A binder for the peptide methionine sulfoxide reductase MsrB of Cellvibrio japonicus faced a chemically mixed site. Aromatic and sulfur-containing side chains lay among arginines and histidines, spread over loops and strands, so nonpolar surface had to be covered without stranding the polar groups beside it.

Target sequence: MSDNEKFNDALWREKLTPEQYRICREKGTERPFTGEYWQEFRPGRYHCRCCGELLFDADTKFDAGCGWPSFYTPATKTAVREQLDTSHGMYRTEVLCRRCDCHLGHVFTDGPEPTGLRYCINSASIVLDSEQVSFTPSTL

Starting minibinder, 69 residues: DLEEAEDYLFDKFTEVYGSDSIKKVKNFIKSVKELGNKYGEEELSEELKKVYKIMKKKLKKLKKKKKLQ

The two are predicted to dock like this:
């Protein structure tokens, strides 16, 4: 993804709904229990809503009980980047799409085995591709 | 306004949800109660009411765990 795509505000405003933009580009948080994926457990892969990069695998999704989709690890080592977030008087670790800097959510150390991590992710920042359930069309 | 106050509390909830701090959990619960006193409990969102119940249960678990130490 080019640097121009990362910084092209007009592209994102056109592609994203106002709420998706608020979350993905302005670092907002969706309300718990309201997003598309907090109760979603179908197999498949979650991609960045903005740039389409592979971010999470459904195999690592778990029910944290907090009202947001939660994963214990990213799909690949390089899918996300992390940075300190001191907003709202808190110390949190922000998680971003490494490719386009889409705000995804935060990671905490209160998660399950094997990692002990909870990637607490906004549904608005990801898109489930469930084509990987049993058979891919590309093998035909 | 109420919408802004709730959004702040939902952000706070992301951090407090996994906390082992009885103080942080108590303070969060107090903040929700104060918001309900200010605007009326019936005006609070269903999401905030769910979060409140979750954190009340968490507080009980934390106090029980501390007692066993």
């Amino acid at each position: 993804m080019s640097d121009n795509e990362k910084f092209n505000d007009a592209l994102w405003r056109e592609k994203l709904t106002p709420e998706q933009y608020r979350i993905c580009r302005e670092k907002g948080t969706e309300r718990p229990f309201t997003g598309e994926y907090w109760q979603e457990f179908r197999p498949g892969r979650y991609h960045c809503r903005c740039c389409g990069e592979l971010l999470f695998d459904a195999d690592t999704k778990f029910d944290a009980g907090c009202g947001w989709p939660s994963f214990y690890t990213p799909a690949t080592k390089t899918a996300v980047r992390e940075q300190l977030d001191t907003s709202h008087g808190m110390y949190r670790t922000e998680v971003l799409c490494r490719r386009c800097d889409c705000h995804l959510g935060h990671v905490f150390t209160d998660g399950p085995e094997p990692t002990g991590l909870r990637y607490c992710i906004n549904s608005a920042s990801i898109v489930l591709d469930s084509e990987q359930v049993s058979f891919t069309p590309s093998t035909l | 306004d109420l919408e802004e106050a709730e959004d702040y509390l939902f952000d706070k909830f992301t951090e407090v949800y996994g906390s082992d701090s009885i103080k942080k959990v108590k303070n969060f619960i107090k903040s929700v109660k104060e918001l309900g006193n200010k605007y009326g409990e019936e005006e609070l969102s269903e999401e905030l009411k769910k979060v409140y119940k979750i954190m009340k249960k968490k507080l009980k678990k934390l106090k029980k765990k501390k007692k066993l130490q």

Every structure here was predicted, and every statement about binding was inferred from those models rather than measured.

The binder's first helix made most of the contacts, running from target Arg31 past Met90 and Arg92 to Trp68 and Cys66. Its third helix rested on target Pro32, Phe33 and Thr34. Each design was built from and compared with the template, meaning the best design so far. Edited residues always belong to the binder, and their contact partners to the target.

## Design 1: Position 14

Thr14 to Leu replaced a first-helix residue that lay against target Trp68 and Phe108 and hydrogen-bonded to Arg92 and, through its backbone, Arg118. The design ranked worse than the template. Leucine kept the aromatic contacts but lost both bonds, apparently surrendering polar interactions without reaching new partners.

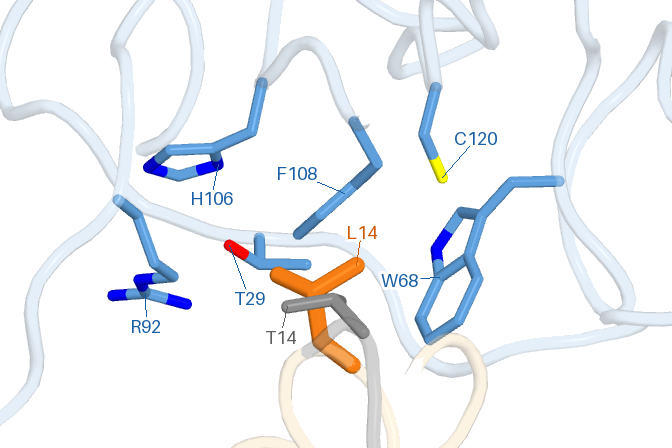
Thr14 to Leu (old side chain gray, new orange), with target Trp68, Arg92 and Phe108 in blue. Only one of the repeated predictions is pictured each time, with dashes for its possible hydrogen bonds; the text counts only contacts that most of the models share.

## Design 2: Three carboxylates

Glu3 to Tyr, Asp7 to Asn and Asp11 to Tyr altered the first helix, where Glu3 made a backbone hydrogen bond to target Arg31 and the aspartates formed salt bridges with Arg31 and Arg92, respectively. The combination underperformed in silico. Asn7 and Tyr11 still hydrogen-bonded to those arginines, but neutral groups probably compensated poorly for the lost charge pairs.

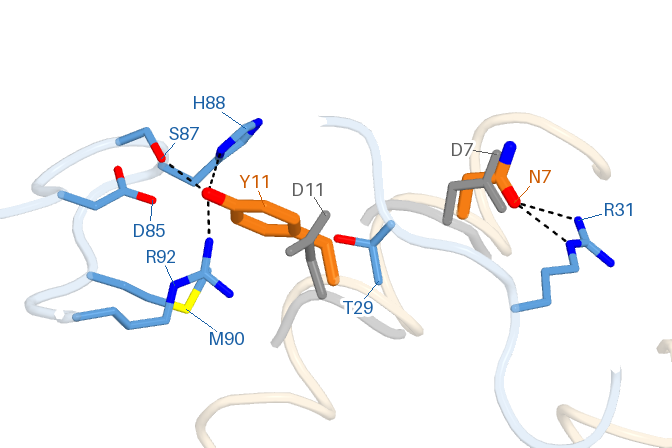
Asp11 to Tyr and Asp7 to Asn, with target Arg31, His88, Met90 and Arg92.

## Design 3: Position 15

Glu15 to Ser shortened a first-helix side chain touching target Met90, Arg92 and Phe108. The ranking was essentially unchanged. Serine retained only Phe108, which suggested that glutamate had contributed little despite the nearby arginine.

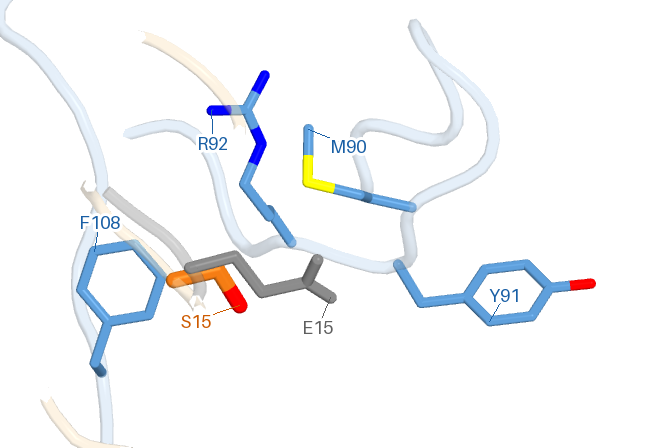
Glu15 to Ser, with target Met90, Arg92 and Phe108.

## Design 4: A branched side chain

Glu15 to Ile offered the same three target residues a hydrocarbon. This edit was predicted to boost binding, and the design became the template. Isoleucine contacted Met90 and Arg92, while binder Tyr8 and Asp11 also gained contact with Met90. Better enclosure of that nonpolar methionine was a plausible reason.

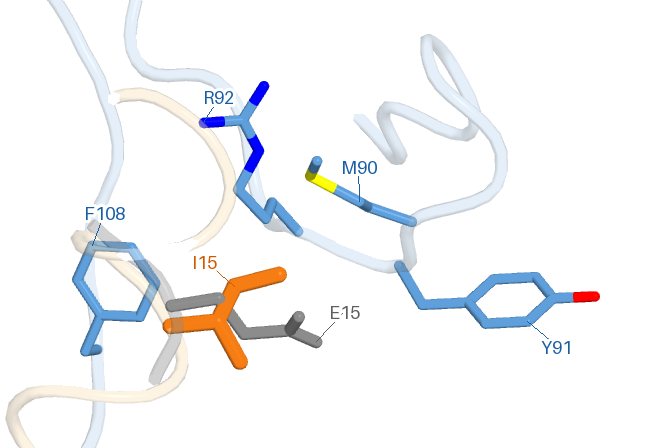
Glu15 to Ile, with target Met90, Arg92 and Phe108.

## Design 5: Position 50

Lys50 to Arg exchanged cations where the third helix met target Phe33. The design scored below the template. Arginine still lay against the ring, so the local contact did not explain the result, although binder Tyr8 and Asp11 both lost touch with Met90.

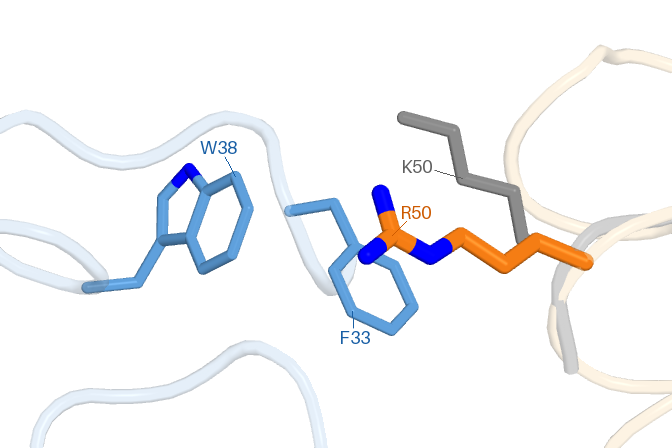
Lys50 to Arg, with target Phe33 and Trp38.

## Design 6: Two helices and a loop

Ile15 to Glu came with Gly18 to Phe and Glu47 to Gln. Ile15 had touched target Met90 and Arg92, the loop glycine had grazed Asp110 and Arg118, and Glu47 had met Pro32 and Thr34. The design ranked far worse. Phe18 gained contacts, but Glu15 nearly disengaged, Gln47 lost Pro32, and the salt bridge from binder Asp11 to Arg92 disappeared. Bulk in the loop may have displaced the helix, though no edit could be singled out.

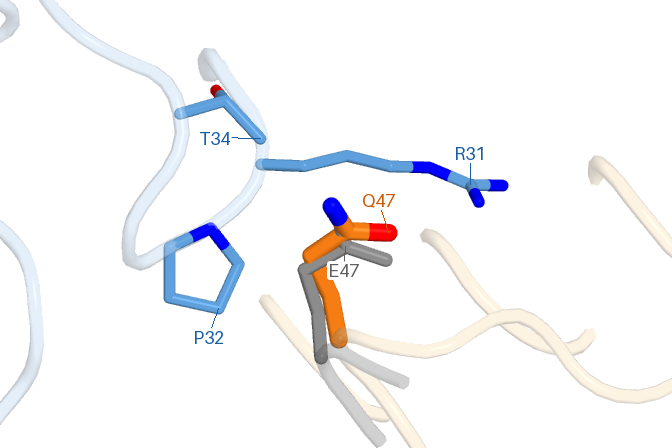
Glu47 to Gln, with target Arg31, Pro32 and Thr34.

## Design 7: An indole

Lys50 to Trp put an aromatic ring where lysine had rested on target Phe33. It underperformed slightly in silico. Tryptophan reached Trp38 as well, but binder Glu47 lost Pro32 and Asp11 lost a backbone bond to Arg92. The added aromatic contact apparently offered no net benefit.

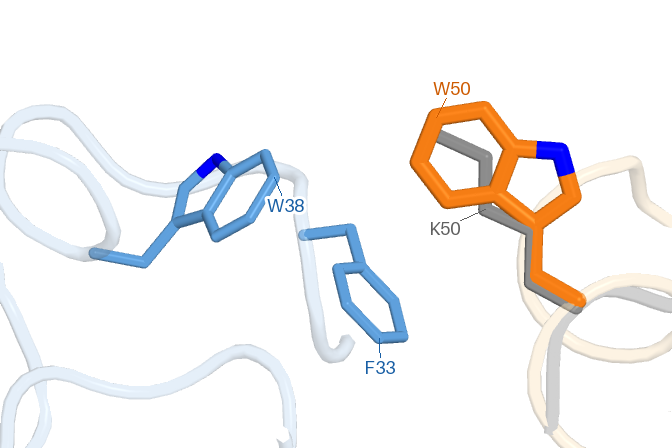
Lys50 to Trp, with target Phe33 and Trp38.

## Design 8: Positions 5, 14 and 51

Ala5 to Leu, Thr14 to Glu and Val51 to Ile were combined. Ala5 had no stable partner, Thr14 met target Trp68, Arg92, Phe108 and Arg118, and Val51 only brushed Pro32 and Phe33. The design scored about level with the template. Glu14 extended to His106 and Cys120 and formed a salt bridge with Arg92. The cost of burying its charge may have offset these gains.

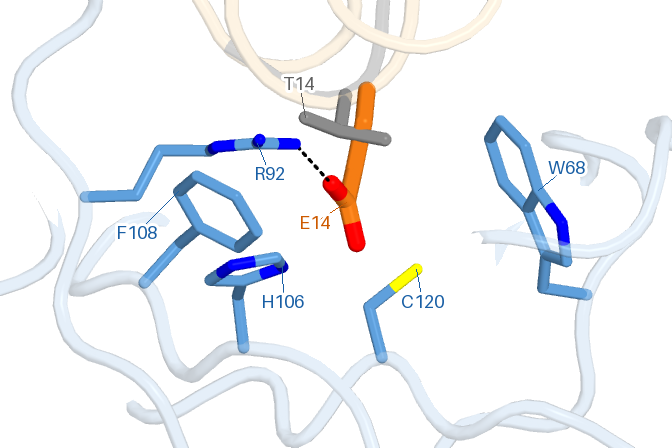
Thr14 to Glu, with target Trp68, Arg92, His106, Phe108 and Cys120.

## Design 9: A thioether

Thr14 to Met removed the hydroxyl that bonded to target Arg92 beside Trp68 and Phe108. The design outperformed the template in silico and replaced it. Methionine kept both aromatic contacts and the backbone bond to Arg118, and added His106 and Cys120. It probably combined a reach that branched leucine lacked with easier burial than glutamate, fittingly for an enzyme that acts on oxidized methionine.

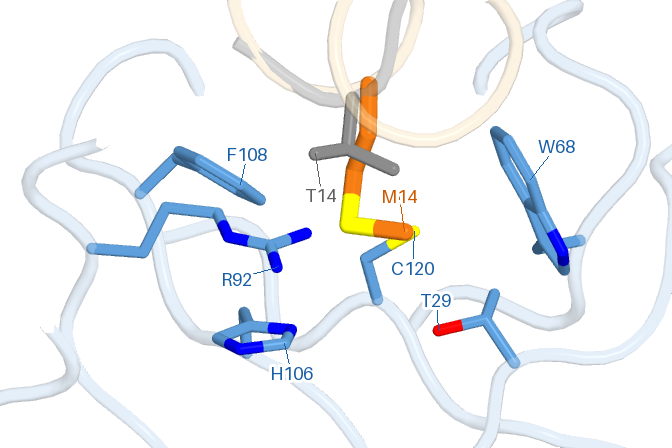
Thr14 to Met, with target Trp68, His106, Phe108 and Cys120.

## Design 10: Positions 5, 17 and 50

The edits were Ala5 to Lys, Tyr17 to Phe and Lys50 to Arg. Ala5 lay off the interface, Lys50 touched target Phe33, and Tyr17 covered Ala64, Gly65 and Cys66 while bonding to the Ala64 backbone. The ranking hardly moved. Arg50 kept Phe33 and Phe17 covered the same loop, suggesting that the hydroxyl was dispensable.

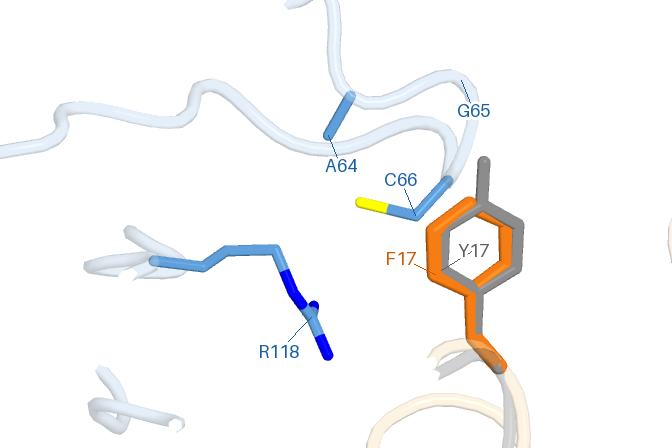
Tyr17 to Phe, with target Ala64, Gly65 and Cys66.

## Design 11: Positions 13, 20 and 50

Phe13 to Tyr accompanied Asp20 to Lys and Lys50 to Arg. Phe13 had rested on target Cys66 and Trp68 and Lys50 on Phe33, while Asp20, in a loop, had no lasting contact. The design scored slightly above the template, and all three edits were carried forward. Tyr13 added Pro32 and a hydrogen bond to the Cys66 backbone. That bond may have helped, but it was not tested in isolation.

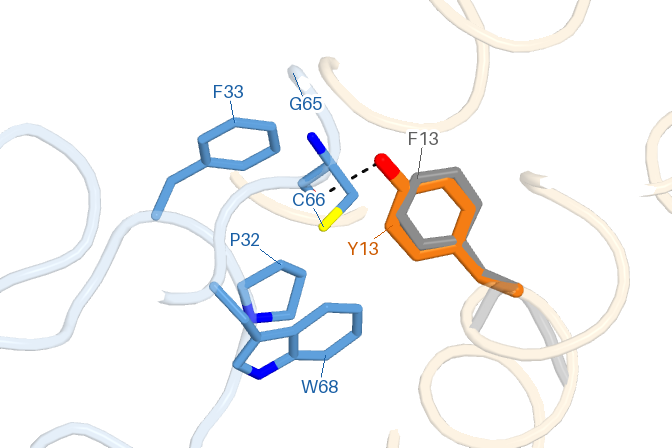
Phe13 to Tyr, with target Pro32, Cys66 and Trp68.

## Design 12: Position 47

Glu47 to Asp took one methylene from a third-helix residue lying against target Thr34. The edit was predicted to diminish binding. Aspartate only skimmed that loop, probably for lack of reach, and binder Tyr8 lost His88 while Asp11 lost its bond to Thr29.

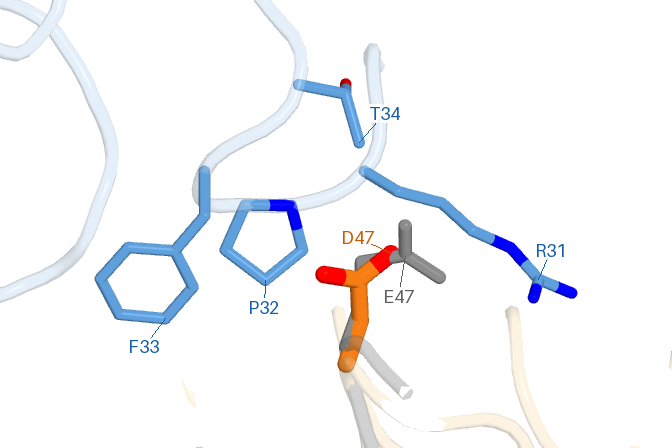
Glu47 to Asp, with target Pro32, Phe33 and Thr34.

## Design 13: Two tyrosines and a loop charge

Tyr8 to Ala, Tyr17 to Phe and Glu42 to Lys changed, respectively, a ring on target His88 and Met90, a ring bonded to the Ala64 and Gly65 backbone, and a residue outside the interface. The design ranked about the same. Ala8 made no stable contact and Phe17 kept its packing. Binder Asp11 engaged His88, perhaps compensating for the missing ring.

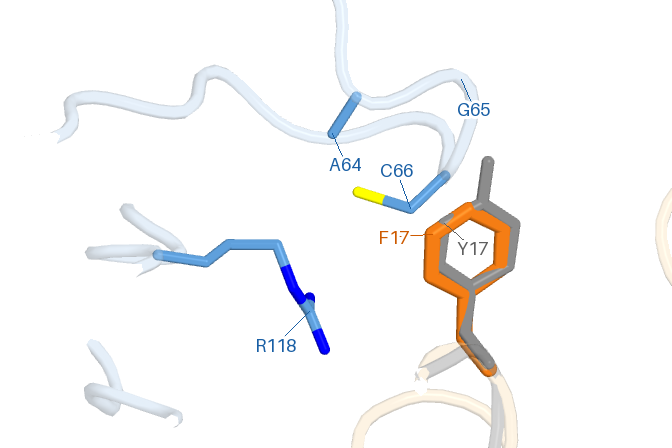
Tyr17 to Phe, with target Ala64, Gly65, Cys66 and Arg118.

## Design 14: Positions 8, 13 and 15

Tyr8 to Ala returned with Tyr13 to Met and Ile15 to Thr. Tyr8 and Ile15 had flanked target Met90, and Tyr13 had contacted Pro32, Cys66 and Trp68. This set scored below the template. Thr15 gained a hydrogen bond to Arg92, but Ala8 disengaged and Met13 lost Pro32 and the Cys66 backbone bond. Since Ala8 had been tolerated before, the other two edits seemed likelier causes.

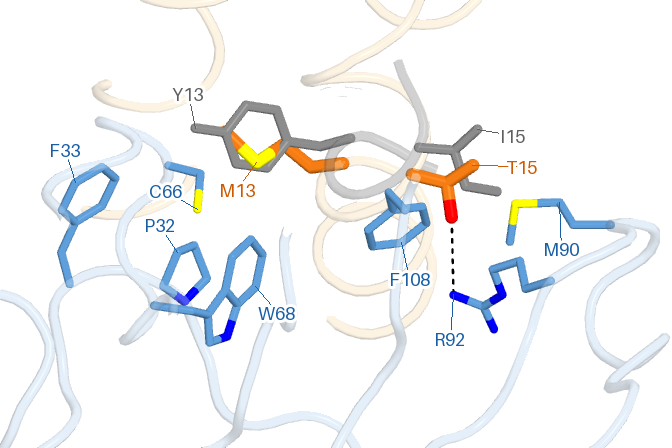
Tyr13 to Met and Ile15 to Thr, with target Cys66, Trp68, Met90 and Arg92.

## Design 15: Positions 7, 10 and 17

Asp7 to Gln, Phe10 to Gln and Tyr17 to Ile replaced a salt-bridge partner of target Arg31, a ring on Arg31 and Pro32, and the ring spanning Ala64 to Cys66. The result ranked slightly worse. Gln10 bonded to the backbone of Thr29 and Glu30, but Gln7 had no regular partner and Ile17 reached only Cys66. The losses seemingly outweighed the new bonds.

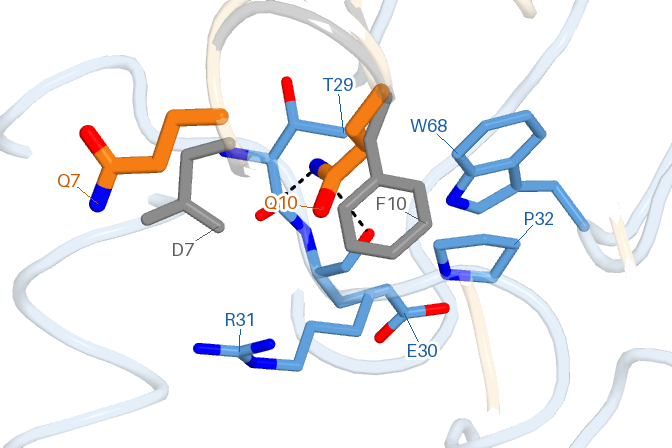
Phe10 to Gln and Asp7 to Gln, with target Thr29, Glu30, Arg31 and Pro32.

## Design 16: Positions 8, 12 and 17

Tyr8 to Met and Lys12 to Met altered two neighbours of target Met90, while Tyr17 to Leu removed the ring over Ala64, Gly65 and Cys66. The design underperformed in silico. Both methionines preserved the earlier contacts, whereas leucine touched only Cys66. As with isoleucine, a branched chain appeared to cover this loop less well than a flat ring.

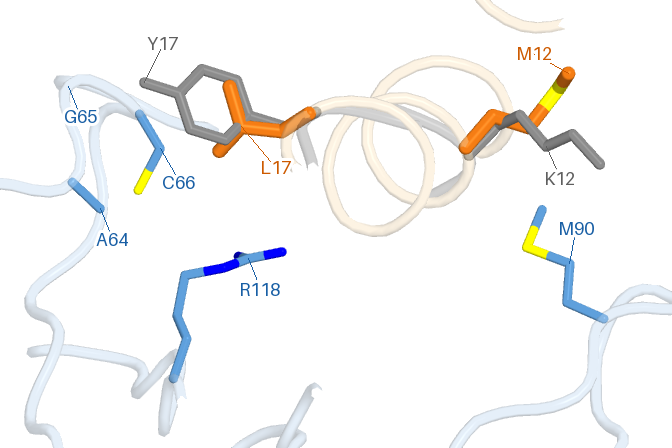
Tyr17 to Leu and Lys12 to Met, with target Ala64, Gly65, Cys66 and Met90.

## Design 17: Position 10

Phe10 to Asp placed a charge where a ring had leaned on target Arg31 and Pro32. Predicted binding stayed about the same. Asp10 kept Pro32 and formed a salt bridge with Arg31, as did binder Glu47, but Asp7 lost its own. The arginine seemed mainly to have exchanged partners.

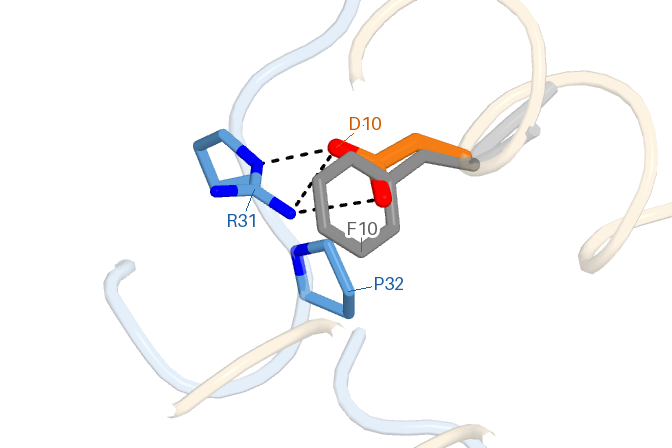
Phe10 to Asp, with target Arg31 and Pro32.

## Design 18: Positions 11, 15 and 17

Asp11 to Glu, Ile15 to Ser and Tyr17 to Phe were made together. Asp11 had bonded to target Thr29 and Arg92, Ile15 had touched Met90, Arg92 and Phe108, and Tyr17 had covered Ala64 to Cys66. The design ranked slightly better and became the template. Glu11 kept the hydrogen bond and salt bridge and contacted His88, Phe17 preserved the loop packing, and Ser15 made only glancing contact. The longer acid may have fitted better, but the contacts did not clearly explain the gain.

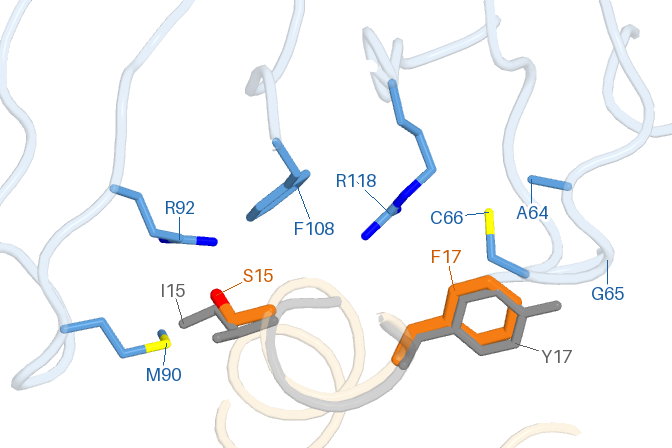
Tyr17 to Phe and Ile15 to Ser, with target Ala64, Cys66, Met90 and Arg92.

## The resulting interface

Design 18 was the best overall, ranking far better than the starting binder, with a confidently predicted interface. It carried Glu11, Tyr13, Met14, Ser15, Phe17, Lys20 and Arg50.

Final sequence: DLEEAEDYLFEKYMSVFGSKSIKKVKNFIKSVKELGNKYGEEELSEELKRVYKIMKKKLKKLKKKKKLQ

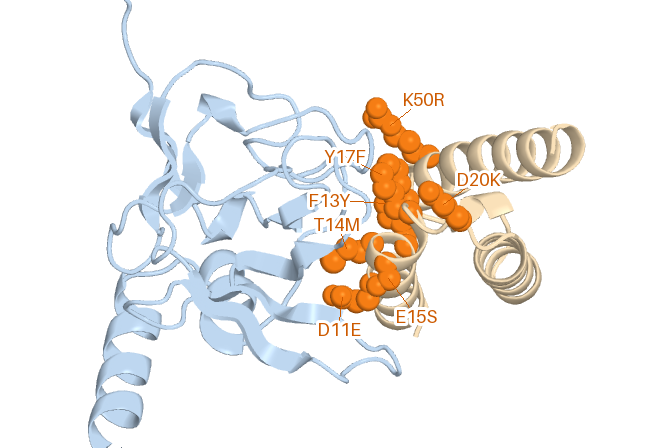
The final complex, with the target pale blue, the binder pale orange and side chains that differ from the start as orange spheres.

The predictions favored an interface carried by the binder's first helix, with a long, flexible, uncharged methionine at position 14 among target Trp68, His106, Phe108 and Cys120. Leucine was no substitute. Combined edits pointed to aromatic rings on either side: tyrosine at 13, bonding to the target's Cys66 backbone, and tyrosine or phenylalanine at 17, rather than a branched chain. They also favored keeping acids opposite target Arg31 and Arg92, as at binder positions 7 and 11.

Isoleucine at 15 improved on glutamate, although serine served in the final combination, and the rings at 8 and 10 appeared replaceable. On the third helix, the predictions preferred glutamate to aspartate at 47, and lysine to arginine or tryptophan at 50 when changed alone, so the inherited Arg50 was no evidence of benefit. They weighed against designs that gained bulky contacts while giving up the salt bridge to target Arg92.